# A minibinder for a Shewanella PapB/FocB family regulator

A tyrosine at the end of a short helix marks this site on the PapB/FocB family fimbrial expression transcriptional regulator from Shewanella sp. Actino-trap-3. No binder here has been made or tested, and all structures and binding effects are predictions.

Target sequence: MNYLIQGGEPAERLQLLLQLTRIDSVEVIEALRSHYIYGLSKGNAAAVNCIEKSNLTRAIQRINEVAEVIEKVKALDWNKFGYKFEPREVA

Starting binder, 87 residues: QSLLSFTYERLEKIFSKYLPKDSPEFKSALEDFIEYLIRKAEFGSKEFPELARNPKKLEKMAESFAKFKKRRYGRGEEEEEEEEEED

Predicted complex (target, then binder):
């Protein structure tokens, strides 16, 4: 639910999470960036990007669902490999 | 002239259509939008030059934001969820 930090997310992290969603609206993506990277409130982020707040709320829910799954995967990888993971041979 | 100077004058004009120019709401809304532009330039350098080349998009964003702030002007009597009202 709170897997991302308002105003505290690196652009690269948000971009990777978005790749795991079906979110493709330019305006919704920019609203997510406005909220998580630039630090605007949800209302302000939606308004500056000309979308309804409900659209942003749904996108936030979706991105948090993806982030939760990622954290679970990271926990499994941590238990198996620690923090020195070299995926070349596995891929 | 500087792009930021031009933008500020246009933003004031747009925001004054929706918020009283002497109000704290006007100052707050304008400051919030300017901070958004600063953050966008800081974190999205390619996007800021593109926005600067598209002043109509910038104006649309400012107008949407100012209308949102007008709906929230004054505490407790706006219908912020509902609306896109035409009147």
């Amino acid at each position: 639910m709170n897997y991302l930090i308002q105003g505290g997310e690196p652009a690269e992290r948000l971009q990777l999470l978005l790749q795991l969603t079906r979110i493709d609206s330019v305006e919704v993506i920019e609203a997510l960036r406005s909220h998580y990277i630039y630090g605007l409130s949800k209302g302000n982020a939606a308004a500056v990007n000309c979308i309804e707040k409900s659209n942003l709320t749904r996108a936030i829910q979706r991105i948090n669902e993806v982030a939760e799954v990622i954290e679970k995967v990271k926990a499994l990888d941590w238990n198996k490999f620690g923090y020195k993971f070299e995926p070349r041979e596995v891929a | 002239q500087s792009l930021l100077s031009f933008t500020y004058e246009r933003l004031e004009k747009i925001f004054s259509k929706y918020l009283p120019k002497d109000s704290p709401e006007f100052k707050s809304a304008l400051e919030d939008f300017i901070e958004y532009l600063i953050r966008k330039a800081e974190f999205g350098s390619k996007e800021f030059p593109e926005l600067a080349r598209n002043p109509k998009k910038l104006e649309k964003m400012a107008e949407s934001f100012a209308k949102f702030k007008k709906r929230r002007y004054g505490r407790g009597e706006e219908e912020e969820e509902e609306e896109e009202e035409e009147d």

The tyrosine is target Tyr38, and Tyr36, Arg39, Lys40 and Phe43 from the binder's second helix gather around it. The binder's fourth helix covers the target stretch from Gly43 to Cys50, where Val48 meets binder Phe33, Tyr36, Met61 and Phe65. Each variant carries binder substitutions and is compared with the template, the best design so far.

## F33L

Variant F33L, modelled against the target, shows a loss in affinity. Leucine still touches target Val48, as Phe33 does, but the binder shifts position. The smaller side chain probably fills this space less well than the ring.

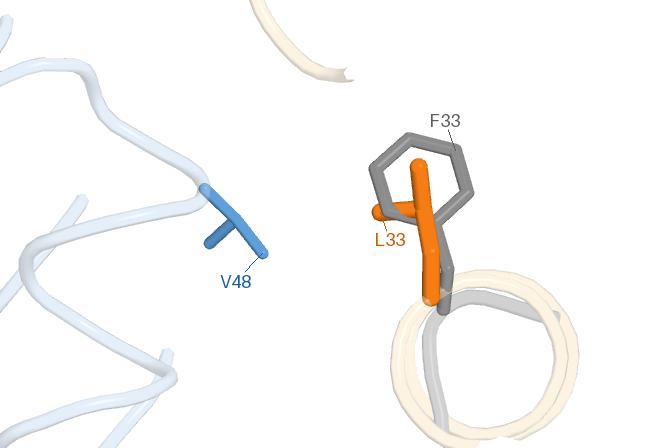
F33L beside target Val48, with the old side chain gray, the new one orange and target residues blue, as in all close-ups. The close-ups each come from a single predicted structure, whose polar contacts are dashed; some don't hold up in repeat predictions, and the text doesn't count them.

## K40F/F43I

Applied to the template, K40F/F43I is predicted to disfavor binding strongly. Binder Lys40 ordinarily pairs with target Glu30 and leans on Tyr38, while Phe43 covers target Ile37 and Tyr38. The variant has no reliable bound arrangement, and either substitution could be responsible.

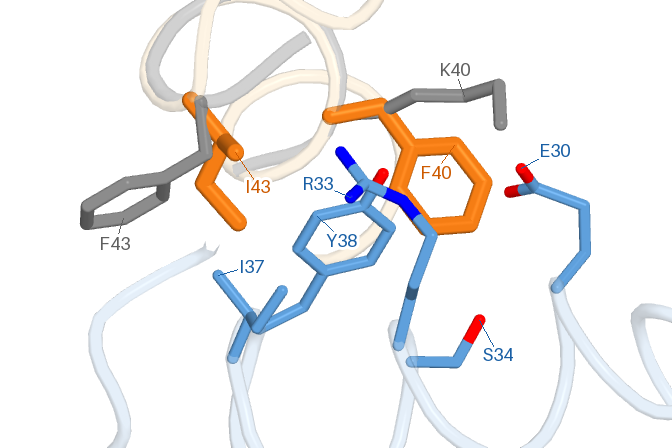
K40F/F43I laid onto the template's pose, near target Glu30, Ile37 and Tyr38.

## F43Y/F65Q

Following F43Y/F65Q, the modelled complex is less stable. Binder Tyr43 keeps the packing on target Ile37 and Tyr38 and adds a backbone hydrogen bond with target Arg33. Gln65 retains Val48 but lets go of Asn44 and Ala47, and binder Lys69 loses its hydrogen bond to Asn44. The reduced coverage suggests a cost at position 65, though neither substitution is isolated.

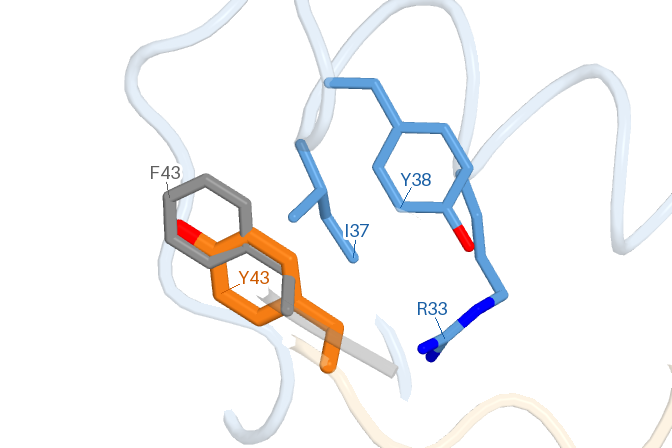
F43Y with target Arg33, Ile37 and Tyr38.

## R39H/F68N

For R39H/F68N, the predicted outcome is a large loss of affinity. In the template, Arg39 lies along target Tyr38 and hydrogen-bonds to its backbone, and Phe68 rests on target Gly43 and Ala47. No convincing complex emerges for the variant. Histidine may lack the reach, asparagine the nonpolar surface, or both.

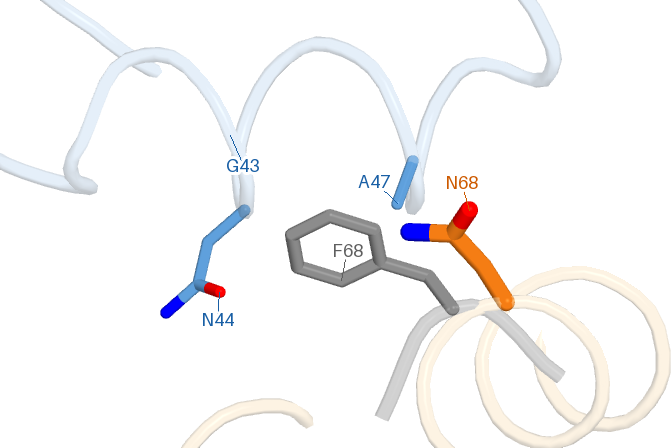
F68N laid onto the template's pose, near target Gly43, Asn44 and Ala47.

## M61K/E79P

Variant M61K/E79P shows a computed gain in affinity. Met61 only packs against target Val48. With the binder slightly or more broadly repositioned, Lys61 keeps that contact and hydrogen-bonds to the Val48 backbone and to Asn49, as suits a long chain with a polar tip. Position 79, in the binder's tail, has no lasting target contact either way. Lysine is thus the likelier cause, although proline may contribute. Both substitutions enter the template.

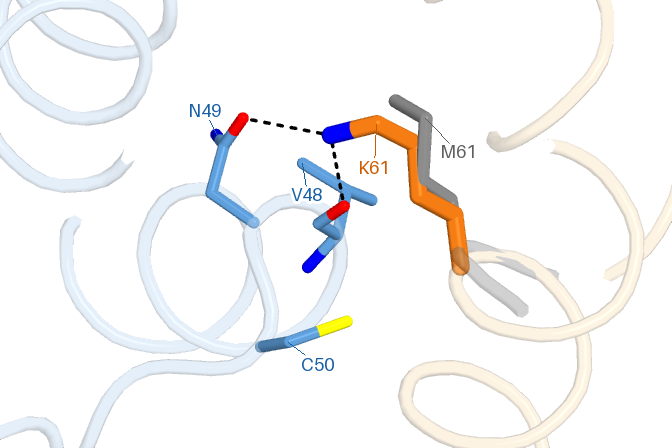
M61K with target Val48, Asn49 and Cys50.

## Y36F/E83P

On the new template, Y36F/E83P is expected to disfavor binding strongly. Binder Phe36 meets target Tyr38, Leu40 and Val48 just as the tyrosine does, and Pro83 grazes target Gln6 where Glu83 has no steady partner. These contacts do not explain the loss, which could come from the missing hydroxyl or a stiffer tail.

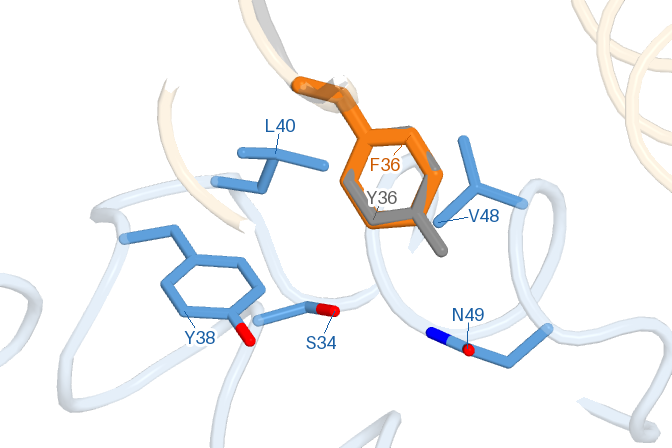
Y36F among target Ser34, Tyr38, Leu40, Val48 and Asn49.

## D87N

Following D87N, the complex is predicted to be about equally stable. The binder's last residue makes no persistent target contact with or without its side-chain charge. The template keeps Asp87.

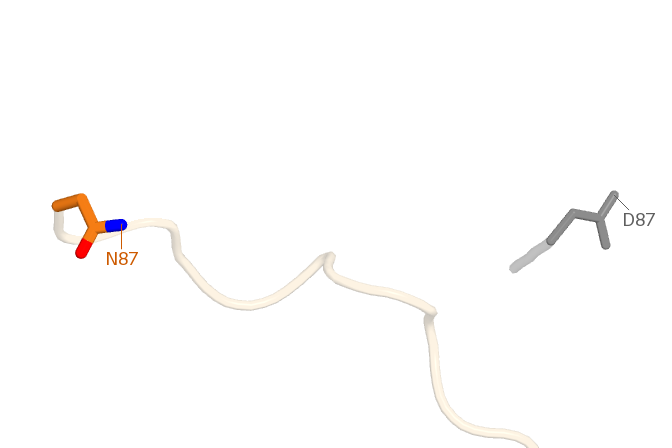
D87N with the old binder laid onto the new pose and no target residue close enough to draw.

## E83D

For E83D, the prediction is essentially no change in affinity. Neither the longer nor the shorter acid engages the target steadily from this tail position, and Glu83 stays.

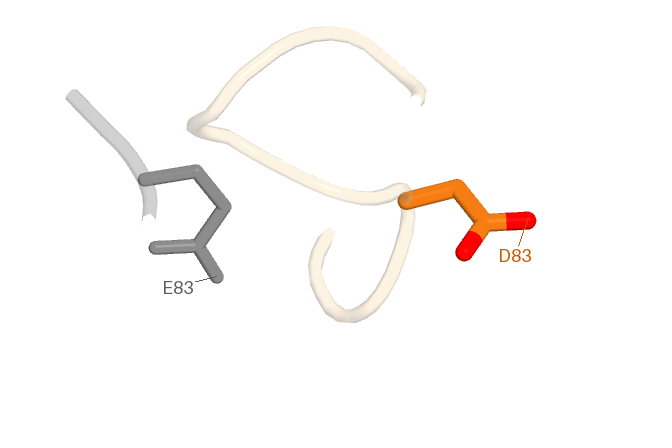
E83D with the old binder laid onto the new pose and no target residue close enough to draw.

## F43K

Variant F43K, modelled against the target, shows a large loss in affinity. Lysine still lies on target Ile37 and Tyr38, and binder Ser45 gains a hydrogen bond to Tyr38. A thin, charged chain is presumably a poor replacement for a broad ring over these hydrophobic side chains.

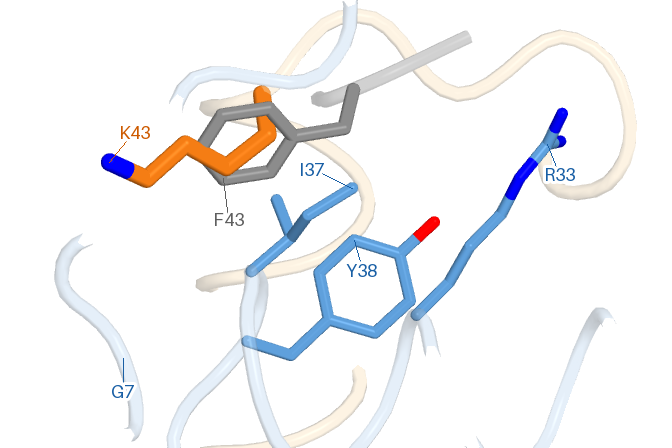
F43K with target Gly7, Arg33, Ile37 and Tyr38.

## Y36L/E82W

Applied to the template, Y36L/E82W heavily disfavors predicted binding. Binder Tyr36 normally spans target Tyr38, Leu40 and Val48, and Glu82 touches target Ser41. The variant cannot be placed with confidence. Leucine may be too small for that span, but the bulky tryptophan could also interfere.

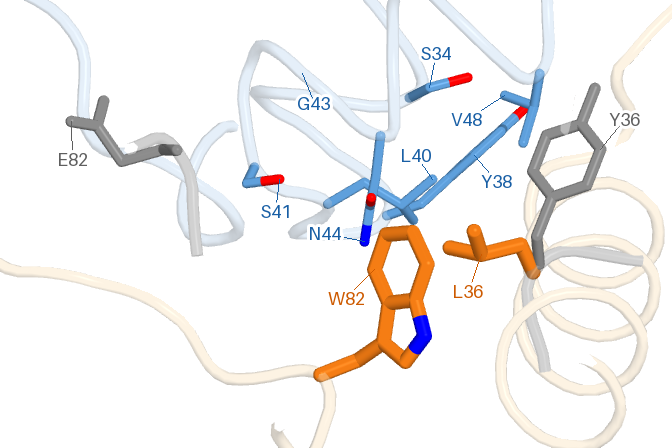
Y36L/E82W laid onto the template's pose, near target Tyr38, Leu40, Ser41 and Val48.

## E83L

Following E83L, the modelled complex is about as stable as before. Leucine, like glutamate, finds no steady partner on the target, so charge seems to matter little here. The substitution is not kept.

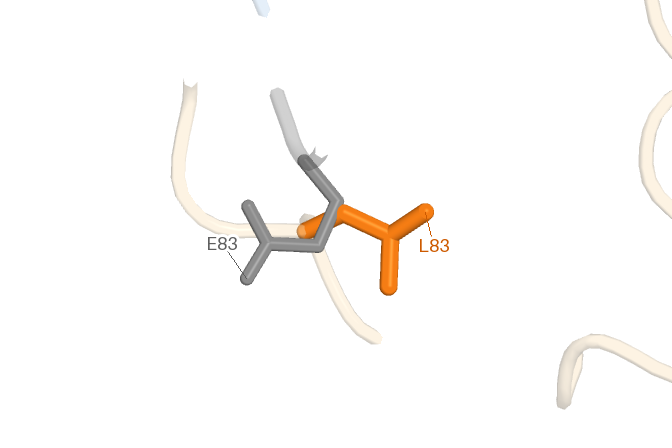
E83L, with no target residue close enough to draw.

## K40M

For K40M, the predicted outcome is a gain of affinity. Methionine gives up the salt bridge to target Glu30 and keeps the packing on Tyr38. A flexible, uncharged side chain against the ring appears to be worth more than the ion pair. Met40 joins the template.

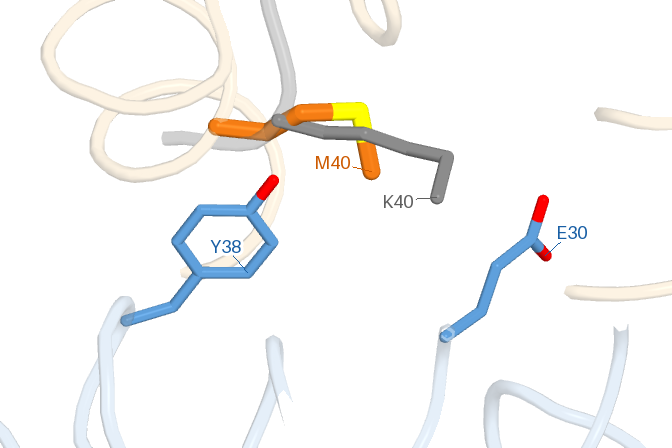
K40M with target Glu30 and Tyr38.

## F65E

Variant F65E shows a large computed loss in affinity. Binder Phe65 covers target Asn44 and Val48 in the template, whereas the glutamate variant yields no trustworthy pose. Burying a charge against valine is likely to be costly.

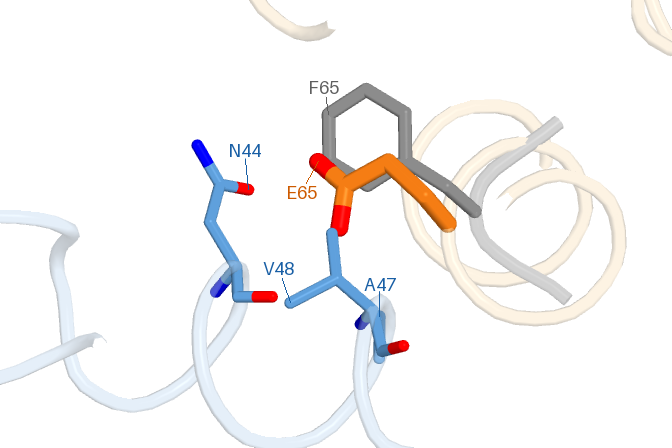
F65E laid onto the template's pose, near target Asn44, Ala47 and Val48.

## Y36W

Applied to the template, Y36W is predicted to disfavor binding. Tryptophan keeps target Leu40 and Val48 and gains a hydrogen bond to Ser34, but loses Tyr38. Binder Lys60 also comes off target Cys50. The larger ring seems to fit less well than tyrosine, despite the added bond.

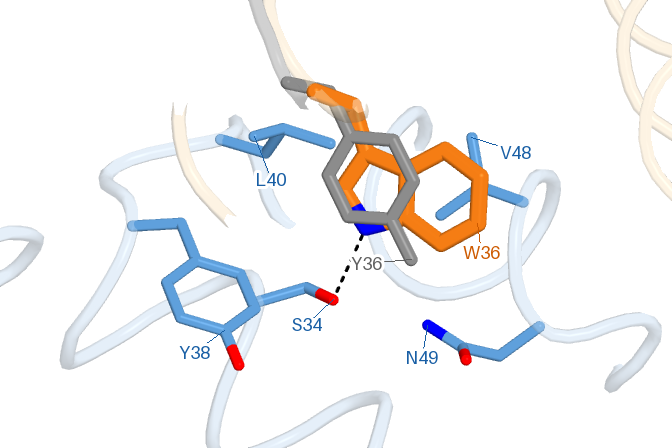
Y36W among target Ser34, Tyr38, Leu40, Val48 and Asn49.

## F65H

Following F65H, the modelled complex is much less stable. Histidine keeps target Val48, trades Asn44 for packing and a backbone hydrogen bond at Ala47, and the binder moves. Binder Asp32, Glu35 and Phe68 pick up target Asn44, Leu40 and Cys50 respectively, while Lys61 loses its hold on Val48 and Lys60 leaves Cys50. A smaller, polar ring apparently cannot maintain the original seating.

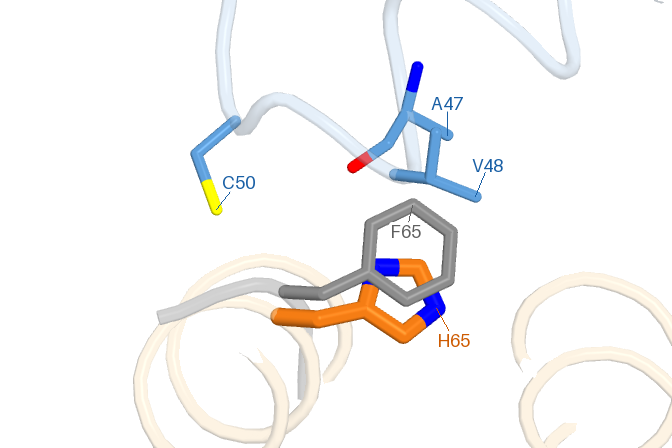
F65H with target Ala47, Val48 and Cys50, the old binder laid onto the new pose.

## S64L

For S64L, the prediction is a large loss of affinity. Leucine still touches target Cys50 but cannot make serine's hydrogen bond to the Ala47 backbone. Binder Phe33, Lys60 and Lys69 lose their contacts with Val48, Cys50 and Asn44, although Arg39 gains a hydrogen bond to the backbone of target Gly7. The extra bulk may wedge the surfaces apart.

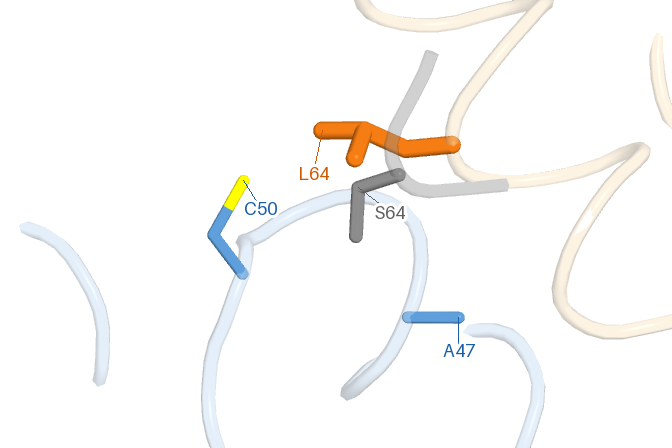
S64L with target Ala47 and Cys50.

## F43Y/K61Y

Variant F43Y/K61Y shows a large predicted loss in affinity. In this template, Lys61 forms a salt bridge with target Glu30 as well as its bonds to Val48 and Asn49, and Phe43 covers Ile37 and Tyr38. The variant has no dependable binding geometry. Since F43Y keeps its packing when paired with F65Q, suspicion leans toward the loss of lysine, without proof.

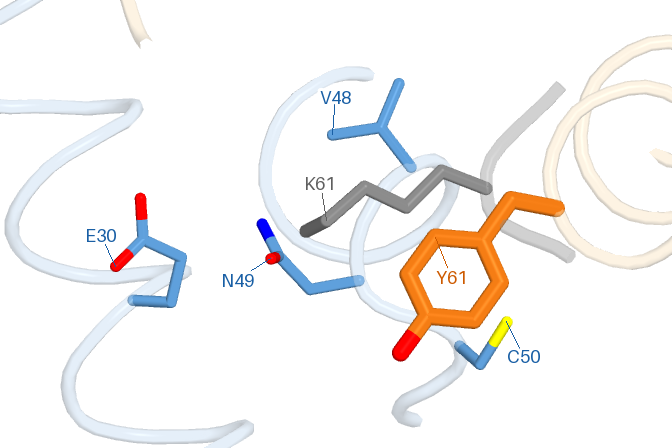
K61Y with target Glu30, Val48, Asn49 and Cys50.

## F68Y

Applied to the template, F68Y is predicted to favor binding. Tyrosine rests on target Gly43 and Ala47 just as phenylalanine does, and such small residues leave room for a flat ring. No new hydrogen bond appears, so the contacts leave the gain unexplained. Tyr68 is carried forward.

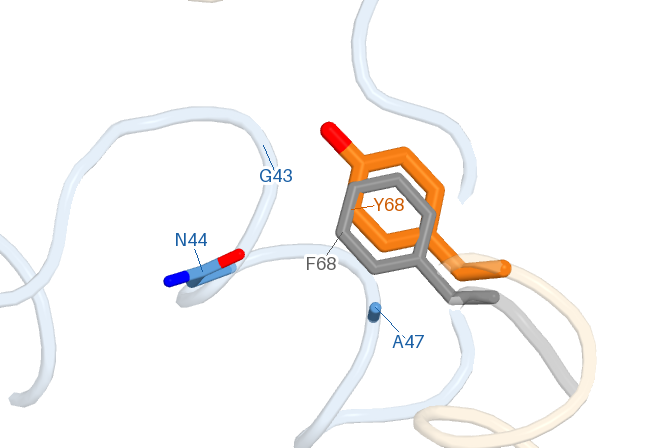
F68Y with target Gly43, Asn44 and Ala47.

## F65N/E81S

Following F65N/E81S, the computed complex is much less stable. Asn65 keeps target Val48 but loses Asn44, and Ser81 drops the faint contact of Glu81 with target Ser41. The binder shifts, separating Ser64 from target Cys50 and Lys69 from Asn44. The loss matches the other polar replacements of Phe65, though E81S may share in it.

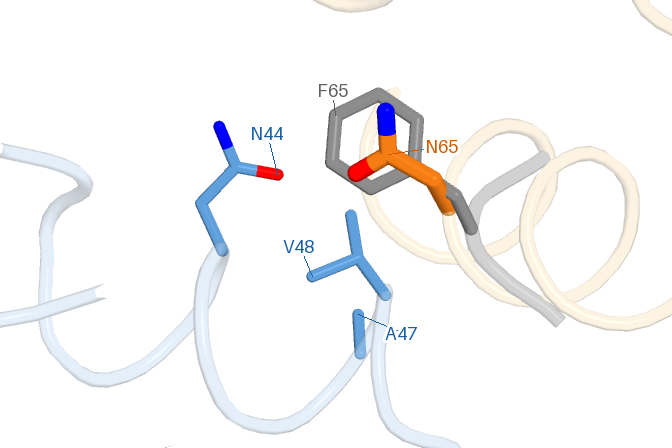
F65N with target Asn44, Ala47 and Val48.

## The resulting design

The best design carries K40M/M61K/F68Y/E79P. Its interface is modelled with confidence, and it is predicted to bind far better than the starting binder.

Final sequence: QSLLSFTYERLEKIFSKYLPKDSPEFKSALEDFIEYLIRMAEFGSKEFPELARNPKKLEKKAESFAKYKKRRYGRGEEPEEEEEEED

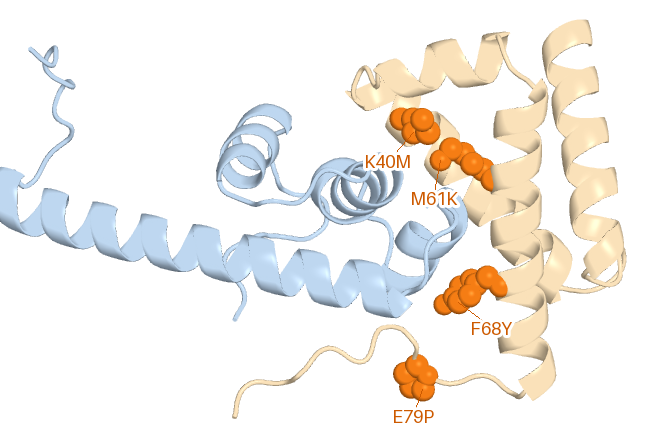
The whole final complex, with the target pale blue, the binder pale orange and side chains that differ from the start as orange spheres.

## What the target wants from a binder

The predictions favor close, largely aromatic packing around target Tyr38 and Val48. At Tyr38, that means binder Phe43 and an uncharged Met40, alongside Arg39 with its backbone hydrogen bond, although Arg39 is never varied alone. Binder Tyr36 links the two patches, and every variant replacing it fares worse. At Val48, phenylalanine is preferred at binder positions 33 and 65.

Along the binder's fourth helix, the models favor a long hydrogen-bond donor such as Lys61 for target Val48 and Asn49, a small polar Ser64 for the Ala47 backbone, and Tyr68 over Gly43 and Ala47. Binder Lys69 and Lys60 add contacts with Asn44 and Cys50.

The predictions argue against polar or charged residues at position 65, lysine at 43, bulk at 64, tryptophan at 36 and leucine at 33. A new hydrogen bond does not reliably make up for lost packing. The acidic tail offers little leverage in the single substitutions tried, even though Glu83 pairs with target Lys42 in the final model.